# Substitutions in an antibody Fv against a Thermaceae HD domain-containing protein

The target is an HD domain-containing protein from Thermaceae.

Target sequence: MGRLRGRLRRLLRALLAQEAPDDAFALRFLEGEERELYLAMDPRDRAHGVRVARRLLKAYPEAPGYAVRAALLHDAGKAVRPYRTLERVLAGLFAPPLPPYPLRRGLLGAFQVRRHHPLYAAQRIRDPRVRALVLEHHAPKSLWGRRLHEADREE

Starting Fv, with the heavy chain (HC) and light chain (LC) each numbered sequentially: VH: QVQLVQSGAEVKKPGASVKVSCKASGYTFTYFDINWMRQAPGQGLEWMGWINTFGGGATYADKFQGRVTFTLDTSISTAYMELSRLRSDDTAVYYCARDYSDSTIGLGYWGQGTLVTVSS VL: DVVMTQSPLSLPVTLGQPASISCRSSQSLLTVAGDNLLHWYLQKPGQSPQLLIYLVSNRLSGVPDRFSGSGSGTDFTLKISRVEAEDVGVYYCMQDLEPPYTFGQGTKLEIK

Structure prediction before any mutation:
Amino acid sequence: MGRLRGRLRRLLRALLAQEAPDDAFALRFLEGEERELYLAMDPRDRAHGVRVARRLLKAYPEAPGYAVRAALLHDAGKAVRPYRTLERVLAGLFAPPLPPYPLRRGLLGAFQVRRHHPLYAAQRIRDPRVRALVLEHHAPKSLWGRRLHEADREE
Amino acid sequence: QVQLVQSGAEVKKPGASVKVSCKASGYTFTYFDINWMRQAPGQGLEWMGWINTFGGGATYADKFQGRVTFTLDTSISTAYMELSRLRSDDTAVYYCARDYSDSTIGLGYWGQGTLVTVSS
Amino acid sequence: DVVMTQSPLSLPVTLGQPASISCRSSQSLLTVAGDNLLHWYLQKPGQSPQLLIYLVSNRLSGVPDRFSGSGSGTDFTLKISRVEAEDVGVYYCMQDLEPPYTFGQGTKLEIK
């Protein structure tokens, strides 16, 4: 009851909130293909990436440029199948162990993206340091991976 | 045509400080961290740290912690390295460098080097 | 700190002959994404270091194909198939997996 009610409240808040991403901030760190990858995300994911990047820099002003780029791009794998708000909630309630491929349509695709979006993002990222951080950000092994994970969880 | 142009050679006495500049051109300065290295005469390369050119935060190798400070003037696309309480074994050529690109990583662009000589 | 150990430190070579330089790291340079963060630099006499090979085996634009790199994990090798006079200088391997970033001691290549 409490966990479901909390998730429903988050859903309602998401449907009512229209936060515009600060794309000007993000694009100061990104060039070329990374810009295209960032802009392909829906506005909520772009805004989330900017907040994570800002939190990372506030906590660690020494963060290398590639760590900031990883913060901005870590959810880019969600662009392979953009979520509806309801699908985000349902993917949060379920975590079925679906393989990353073949990509499925509908709700099964949303479950795939929830579980595997770090992999999907990593396949699109050319800088190996950014790629490693994005791939590991849910279970970090490196210093900047842990710091990225920390900044991401406070969302 | 990415360029990193450093300030000229300096001669200092022990206990003094030195500030080396690194002026960047040909790219957007905030896209790439500036790394600092040094090389004593006849010796290998030693990484001193980097500075995040957007936020101004720096990471220093432990050996230099407390004696080196990296700063920026983003209005003129310039990074600075200041080393204090100089000793004779700080005599070296000091380099700034950045990665070649965001996809071709590795320090691909280097300044010309700045000789700092510390002698009494 | 990741220690980078090069061998040999001095490498006299006859013109036209092959050369091989070993670099060993104290820990694996392999990321979870499958990349080894190991680069090779050449410092010619009187010059700044120049990037030669990035990510083990990728030659930077303009680097002759007689240069090749190989290896994985902790063991890496730079090879020159036929040494030319312009190849004289000090070769460094470098890791940028974890700060502090570290260089090998250098291998001085010279024509004998």

All structures and binding effects described here are computed predictions, and none has been measured.

## 1. HC p.Gly57Tyr

HC p.Gly57Tyr, in CDR-H2, may render the binder less potent at binding the target than the starting design, which is the current lead. The substitution puts a large aromatic ring where there was no side chain. Neither version is placed reliably on the target, so contacts cannot explain the result. HC Gly57 stays.

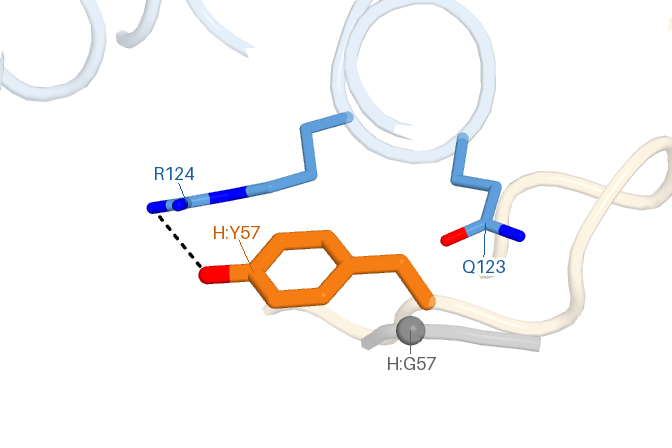
HC p.Gly57Tyr near target Gln123 and Arg124, with the old binder laid onto the new pose, the old residue in gray, the new one in orange and target residues in blue. Dashes in these pictures mark polar contacts in a single prediction; the text counts only contacts that most of the models share.

## 2. LC p.Asp35Val and LC p.Asp96Trp

With LC p.Asp35Val in CDR-L1 and LC p.Asp96Trp in CDR-L3, the binder is predicted to underperform the current lead. Both substitutions exchange a negative charge for a hydrophobic side chain. There is no dependable binding geometry before or after, and the two effects cannot be separated. Both aspartates stay.

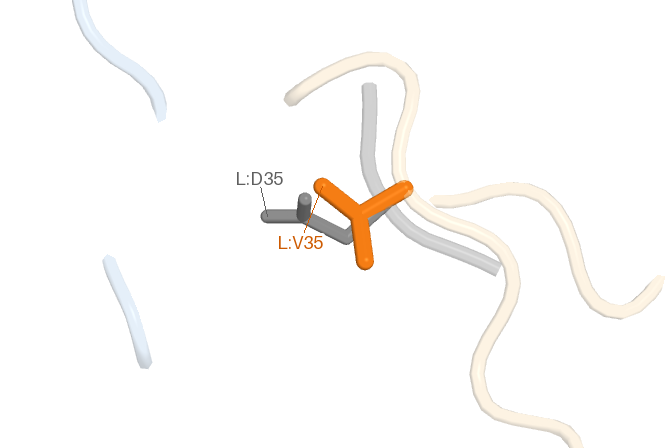
LC p.Asp35Val, with the old binder overlaid on the new pose and no target residue near enough to draw.

## 3. HC p.Asp99Ala and LC p.Val32Tyr

On this prediction, HC p.Asp99Ala in CDR-H3 together with LC p.Val32Tyr in CDR-L1 would make binding weaker than that of the current lead. The first removes a carboxylate, and the second replaces a small branched side chain with a phenol ring. The binder's position remains uncertain, so no particular contact accounts for the loss. Neither is kept.

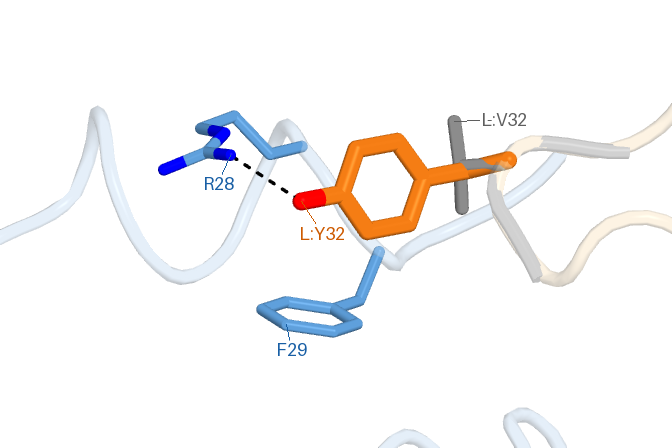
LC p.Val32Tyr near target Arg28 and Phe29, with the old binder overlaid on the new pose.

## 4. HC p.Asn52Gln and HC p.Phe54Val

HC p.Asn52Gln and HC p.Phe54Val, both in CDR-H2, are predicted to leave the binder less potent than the current lead. Glutamine holds the same amide farther from the backbone, while valine offers much less packing surface than phenylalanine. Either could matter, but the models are too uncertain to say how. The lead is unchanged.

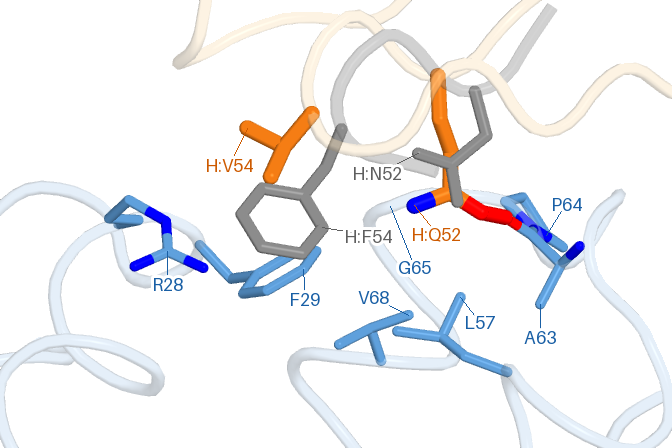
HC p.Asn52Gln and HC p.Phe54Val with target Arg28, Phe29, Leu57, Ala63, Pro64, Gly65 and Val68.

## 5. LC p.Val32Ile

With LC p.Val32Ile in place, the binder is expected to fall short of the current lead. This CDR-L1 substitution adds just one carbon and keeps the side chain branched and nonpolar. Without a trustworthy complex, the cost of so conservative a change goes unexplained. LC Val32 stays.

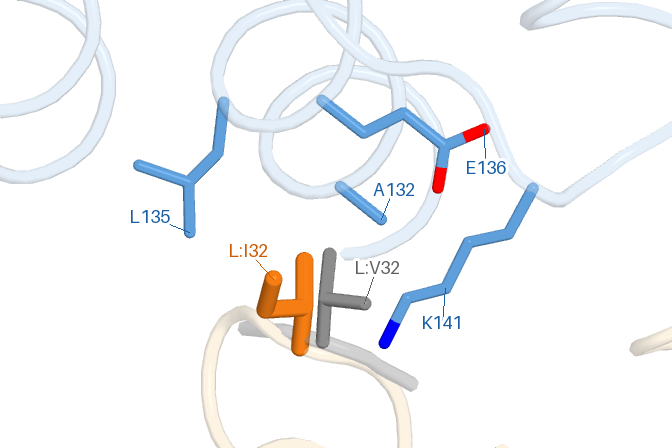
LC p.Val32Ile with target Ala132, Leu135, Glu136 and Lys141.

## 6. HC p.Phe54Glu and LC p.Val32Met

As modelled, HC p.Phe54Glu and LC p.Val32Met would weaken binding relative to the current lead. An aromatic ring in CDR-H2 becomes an acid, and the CDR-L1 side chain becomes longer and more flexible. The candidate has no well-defined placement, and neither substitution can be blamed alone. Both are dropped.

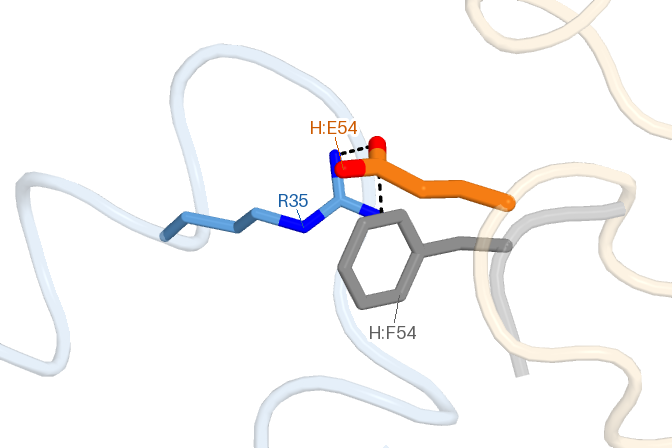
HC p.Phe54Glu near target Arg35, with the old binder overlaid on the new pose.

## 7. HC p.Asp33Asn and LC p.Leu37Asp

HC p.Asp33Asn in CDR-H1 and LC p.Leu37Asp in CDR-L1 may, by this prediction, render the binder less potent than the current lead. One neutralizes a charge while preserving shape, and the other puts a charge at a hydrophobic position. Again there are no reliable contacts to compare, and the pair is not carried forward.

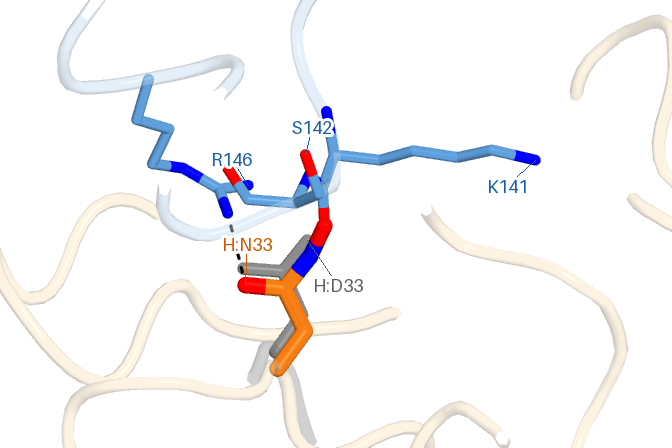
HC p.Asp33Asn near target Lys141, Ser142 and Arg146, with the old binder overlaid on the new pose.

## 8. LC p.Asp35Asn

With LC p.Asp35Asn in CDR-L1, the binder is computed to underperform the current lead. Its placement is too uncertain to show why. However, asparagine is nearly the same size as aspartate, which suggests that the charge itself is useful here. That inference also fits candidate 2, where the position held valine. LC Asp35 stays.

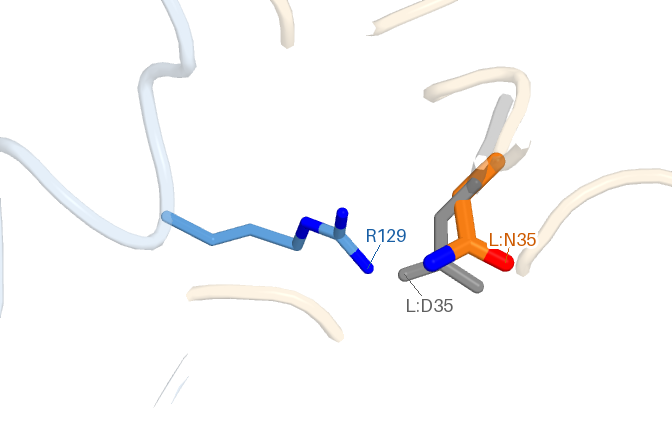
LC p.Asp35Asn near target Arg129, with the old binder overlaid on the new pose.

## 9. HC p.Trp50Phe and HC p.Asp102Ser

On this prediction, HC p.Trp50Phe in CDR-H2 and HC p.Asp102Ser in CDR-H3 would make binding far stronger than that of the current lead. The binder, previously without a reliable placement, now takes a well-defined position. HC Phe50 rests against target Pro64, and HC Ser102 lightly brushes target Glu31, Glu34, Arg69 and Asp127.

The serine's surroundings are mostly acidic, so an aspartate there would plausibly be repelled, whereas a small neutral side chain can fit. Phenylalanine may also sit against the proline more easily than the bulkier tryptophan. Because the substitutions arrive together, the gain belongs to the pair. This candidate becomes the current lead.

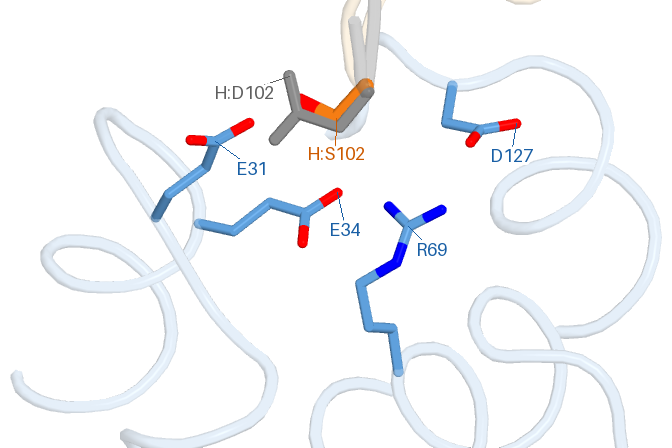
HC p.Asp102Ser with target Glu31, Glu34, Arg69 and Asp127.

## 10. HC p.Ile105Lys

HC p.Ile105Lys, in CDR-H3, is predicted to render the binder far less potent than the current lead. HC Ile105 lies against target Pro128 and Arg129, and with lysine the whole binder loses its dependable placement.

A proline ring and the hydrocarbon stem of an arginine both suit a nonpolar partner. Lysine probably packs less well there and also brings a positive charge toward the arginine. HC Ile105 is retained.

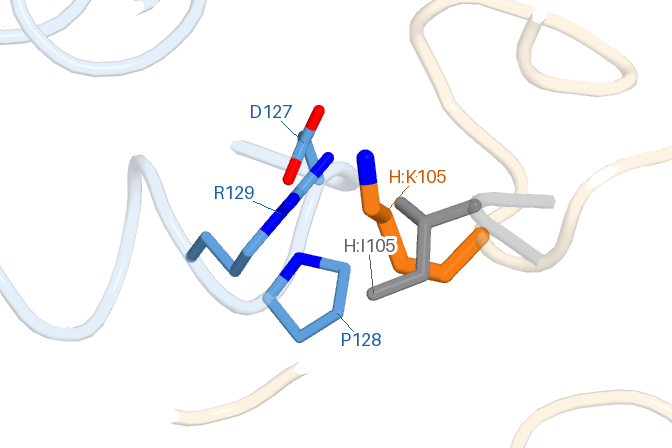
HC p.Ile105Lys with target Asp127, Pro128 and Arg129.

## 11. LC p.Val32Tyr

With LC p.Val32Tyr in place, the binder roughly matches the current lead in predicted binding. In CDR-L1, the valine contacts target Ala132 and Leu135. Tyrosine keeps target Leu135, gives up Ala132 and reaches Glu136 and Lys141. Elsewhere, the backbone of HC Ser102 gains a hydrogen bond to target Glu31.

The larger ring seems to trade one patch for another, a reminder that new contacts need not bring a net benefit. The lead keeps LC Val32.

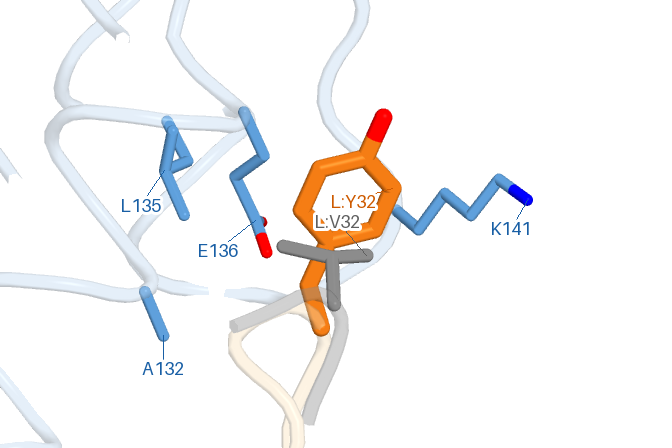
LC p.Val32Tyr with target Ala132, Leu135, Glu136 and Lys141.

## 12. LC p.Ala33His

According to the model, LC p.Ala33His in CDR-L1 would make binding much weaker than that of the current lead. The alanine sits against Arg131 and Ala132 on a target helix, while the histidine version can no longer be placed reliably. A likely reason is that a space suited to a methyl group cannot hold an imidazole ring. LC Ala33 stays.

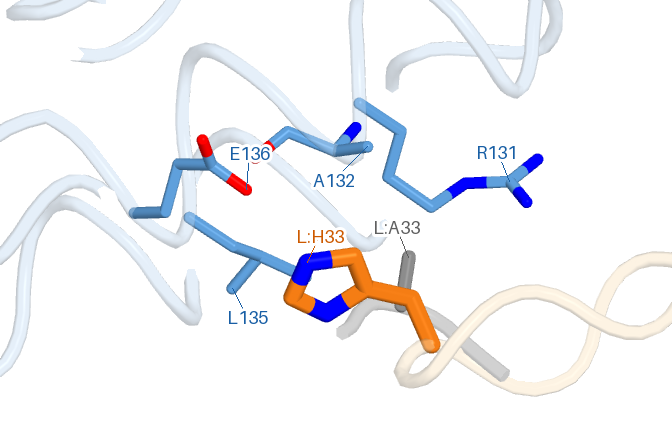
LC p.Ala33His with target Arg131, Ala132, Leu135 and Glu136.

## 13. HC p.Tyr31Lys and HC p.Ile105Pro

HC p.Tyr31Lys in CDR-H1 and HC p.Ile105Pro in CDR-H3 are predicted to render the binder more potent than the current lead. HC Tyr31 lies against target Arg28 and Glu31 and hydrogen-bonds to target Arg35. Lysine preserves the packing and exchanges that bond for a salt bridge with target Glu31 and a hydrogen bond to the backbone of target Leu30. Its charge also sits near target Arg35, which may offset some of the benefit.

HC Pro105 meets target Pro128 and Arg129 as the isoleucine did, and the backbone of HC Ser102 gains a hydrogen bond to target Arg69. Unlike the lysine of candidate 10, proline keeps this position nonpolar, and it may stiffen the loop. Neither substitution is tested alone, so their shares are unknown. Both are carried into the new lead.

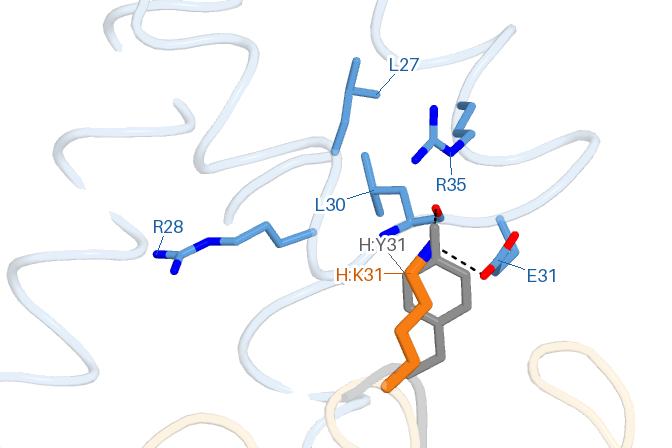
HC p.Tyr31Lys with target Leu27, Arg28, Leu30, Glu31 and Arg35.

## 14. HC p.Gly55Ser

With HC p.Gly55Ser in CDR-H2, the binder is predicted to outperform the current lead. The glycine makes no consistent contact, whereas serine rests against target Pro61 and hydrogen-bonds to its backbone. Elsewhere, HC Thr59 gains a hydrogen bond to the backbone of target Glu62, and HC Ser103 and target Asp127 form one between their backbones. LC Val32 loses its contact with target Leu135.

Loops often leave backbone groups available for bonding, and serine's short hydroxyl side chain appears well suited to this one. The more distant changes suggest that the binder also settles a little differently. This candidate becomes the current lead.

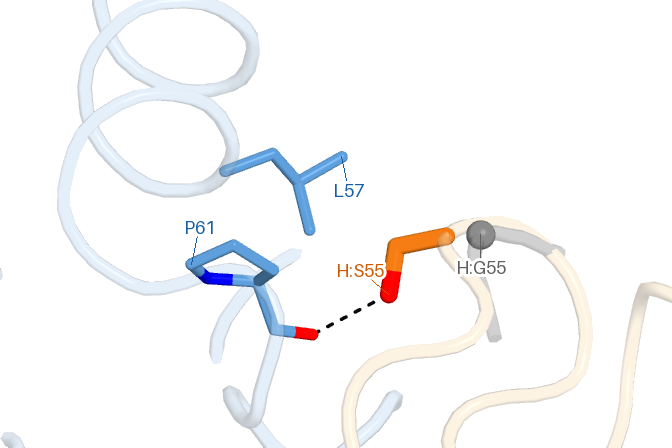
HC p.Gly55Ser with target Leu57 and Pro61.

## The best design in the series

Candidate 14 ranks highest and is predicted to bind far better than the starting design. It carries HC p.Tyr31Lys, p.Trp50Phe, p.Gly55Ser, p.Asp102Ser and p.Ile105Pro, with the LC unchanged.

Final sequence: VH: QVQLVQSGAEVKKPGASVKVSCKASGYTFTKFDINWMRQAPGQGLEWMGFINTFSGGATYADKFQGRVTFTLDTSISTAYMELSRLRSDDTAVYYCARDYSSSTPGLGYWGQGTLVTVSS VL: DVVMTQSPLSLPVTLGQPASISCRSSQSLLTVAGDNLLHWYLQKPGQSPQLLIYLVSNRLSGVPDRFSGSGSGTDFTLKISRVEAEDVGVYYCMQDLEPPYTFGQGTKLEIK

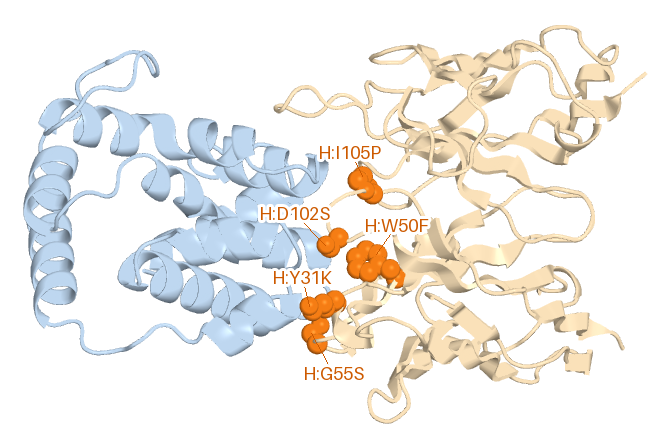
The whole final complex, with the target in pale blue, the binder in pale orange and the side chains that differ from the start as orange spheres.

## What the predictions favor against this target

Along the target stretch from Pro61 to Gly65, the predictions favor small polar side chains that bond to backbone: HC Asp33 to Gly65, HC Asn52 to Ala63, HC Ser55 to Pro61 and HC Thr59 to Glu62. Aromatic rings supply packing, with HC Phe50 on target Pro64 and HC Phe54 among target Phe25, Arg28, Phe29 and Leu57.

Around target Pro128 and Arg129, they favor nonpolar side chains at HC Pro105, LC Leu37 and LC Leu55. The compact LC Thr31, Val32 and Ala33 cover target Ala132. Charges are favored where they meet an opposite partner: HC Lys31 with target Glu31, HC Asp99 with target Arg129, and LC Asp35 with target Arg131. HC position 102, beside a mostly acidic patch, appears to suit a small neutral residue. Many of these preferences rest on the final model or on paired substitutions, so they are less certain than those tested singly.

The predictions argue most strongly against lysine at HC position 105 and a bulky residue such as histidine at LC position 33. In the starting design they also disfavor tyrosine at HC position 57 and loss of the charge at LC position 35, and no larger side chain tried at LC position 32 brings a predicted gain.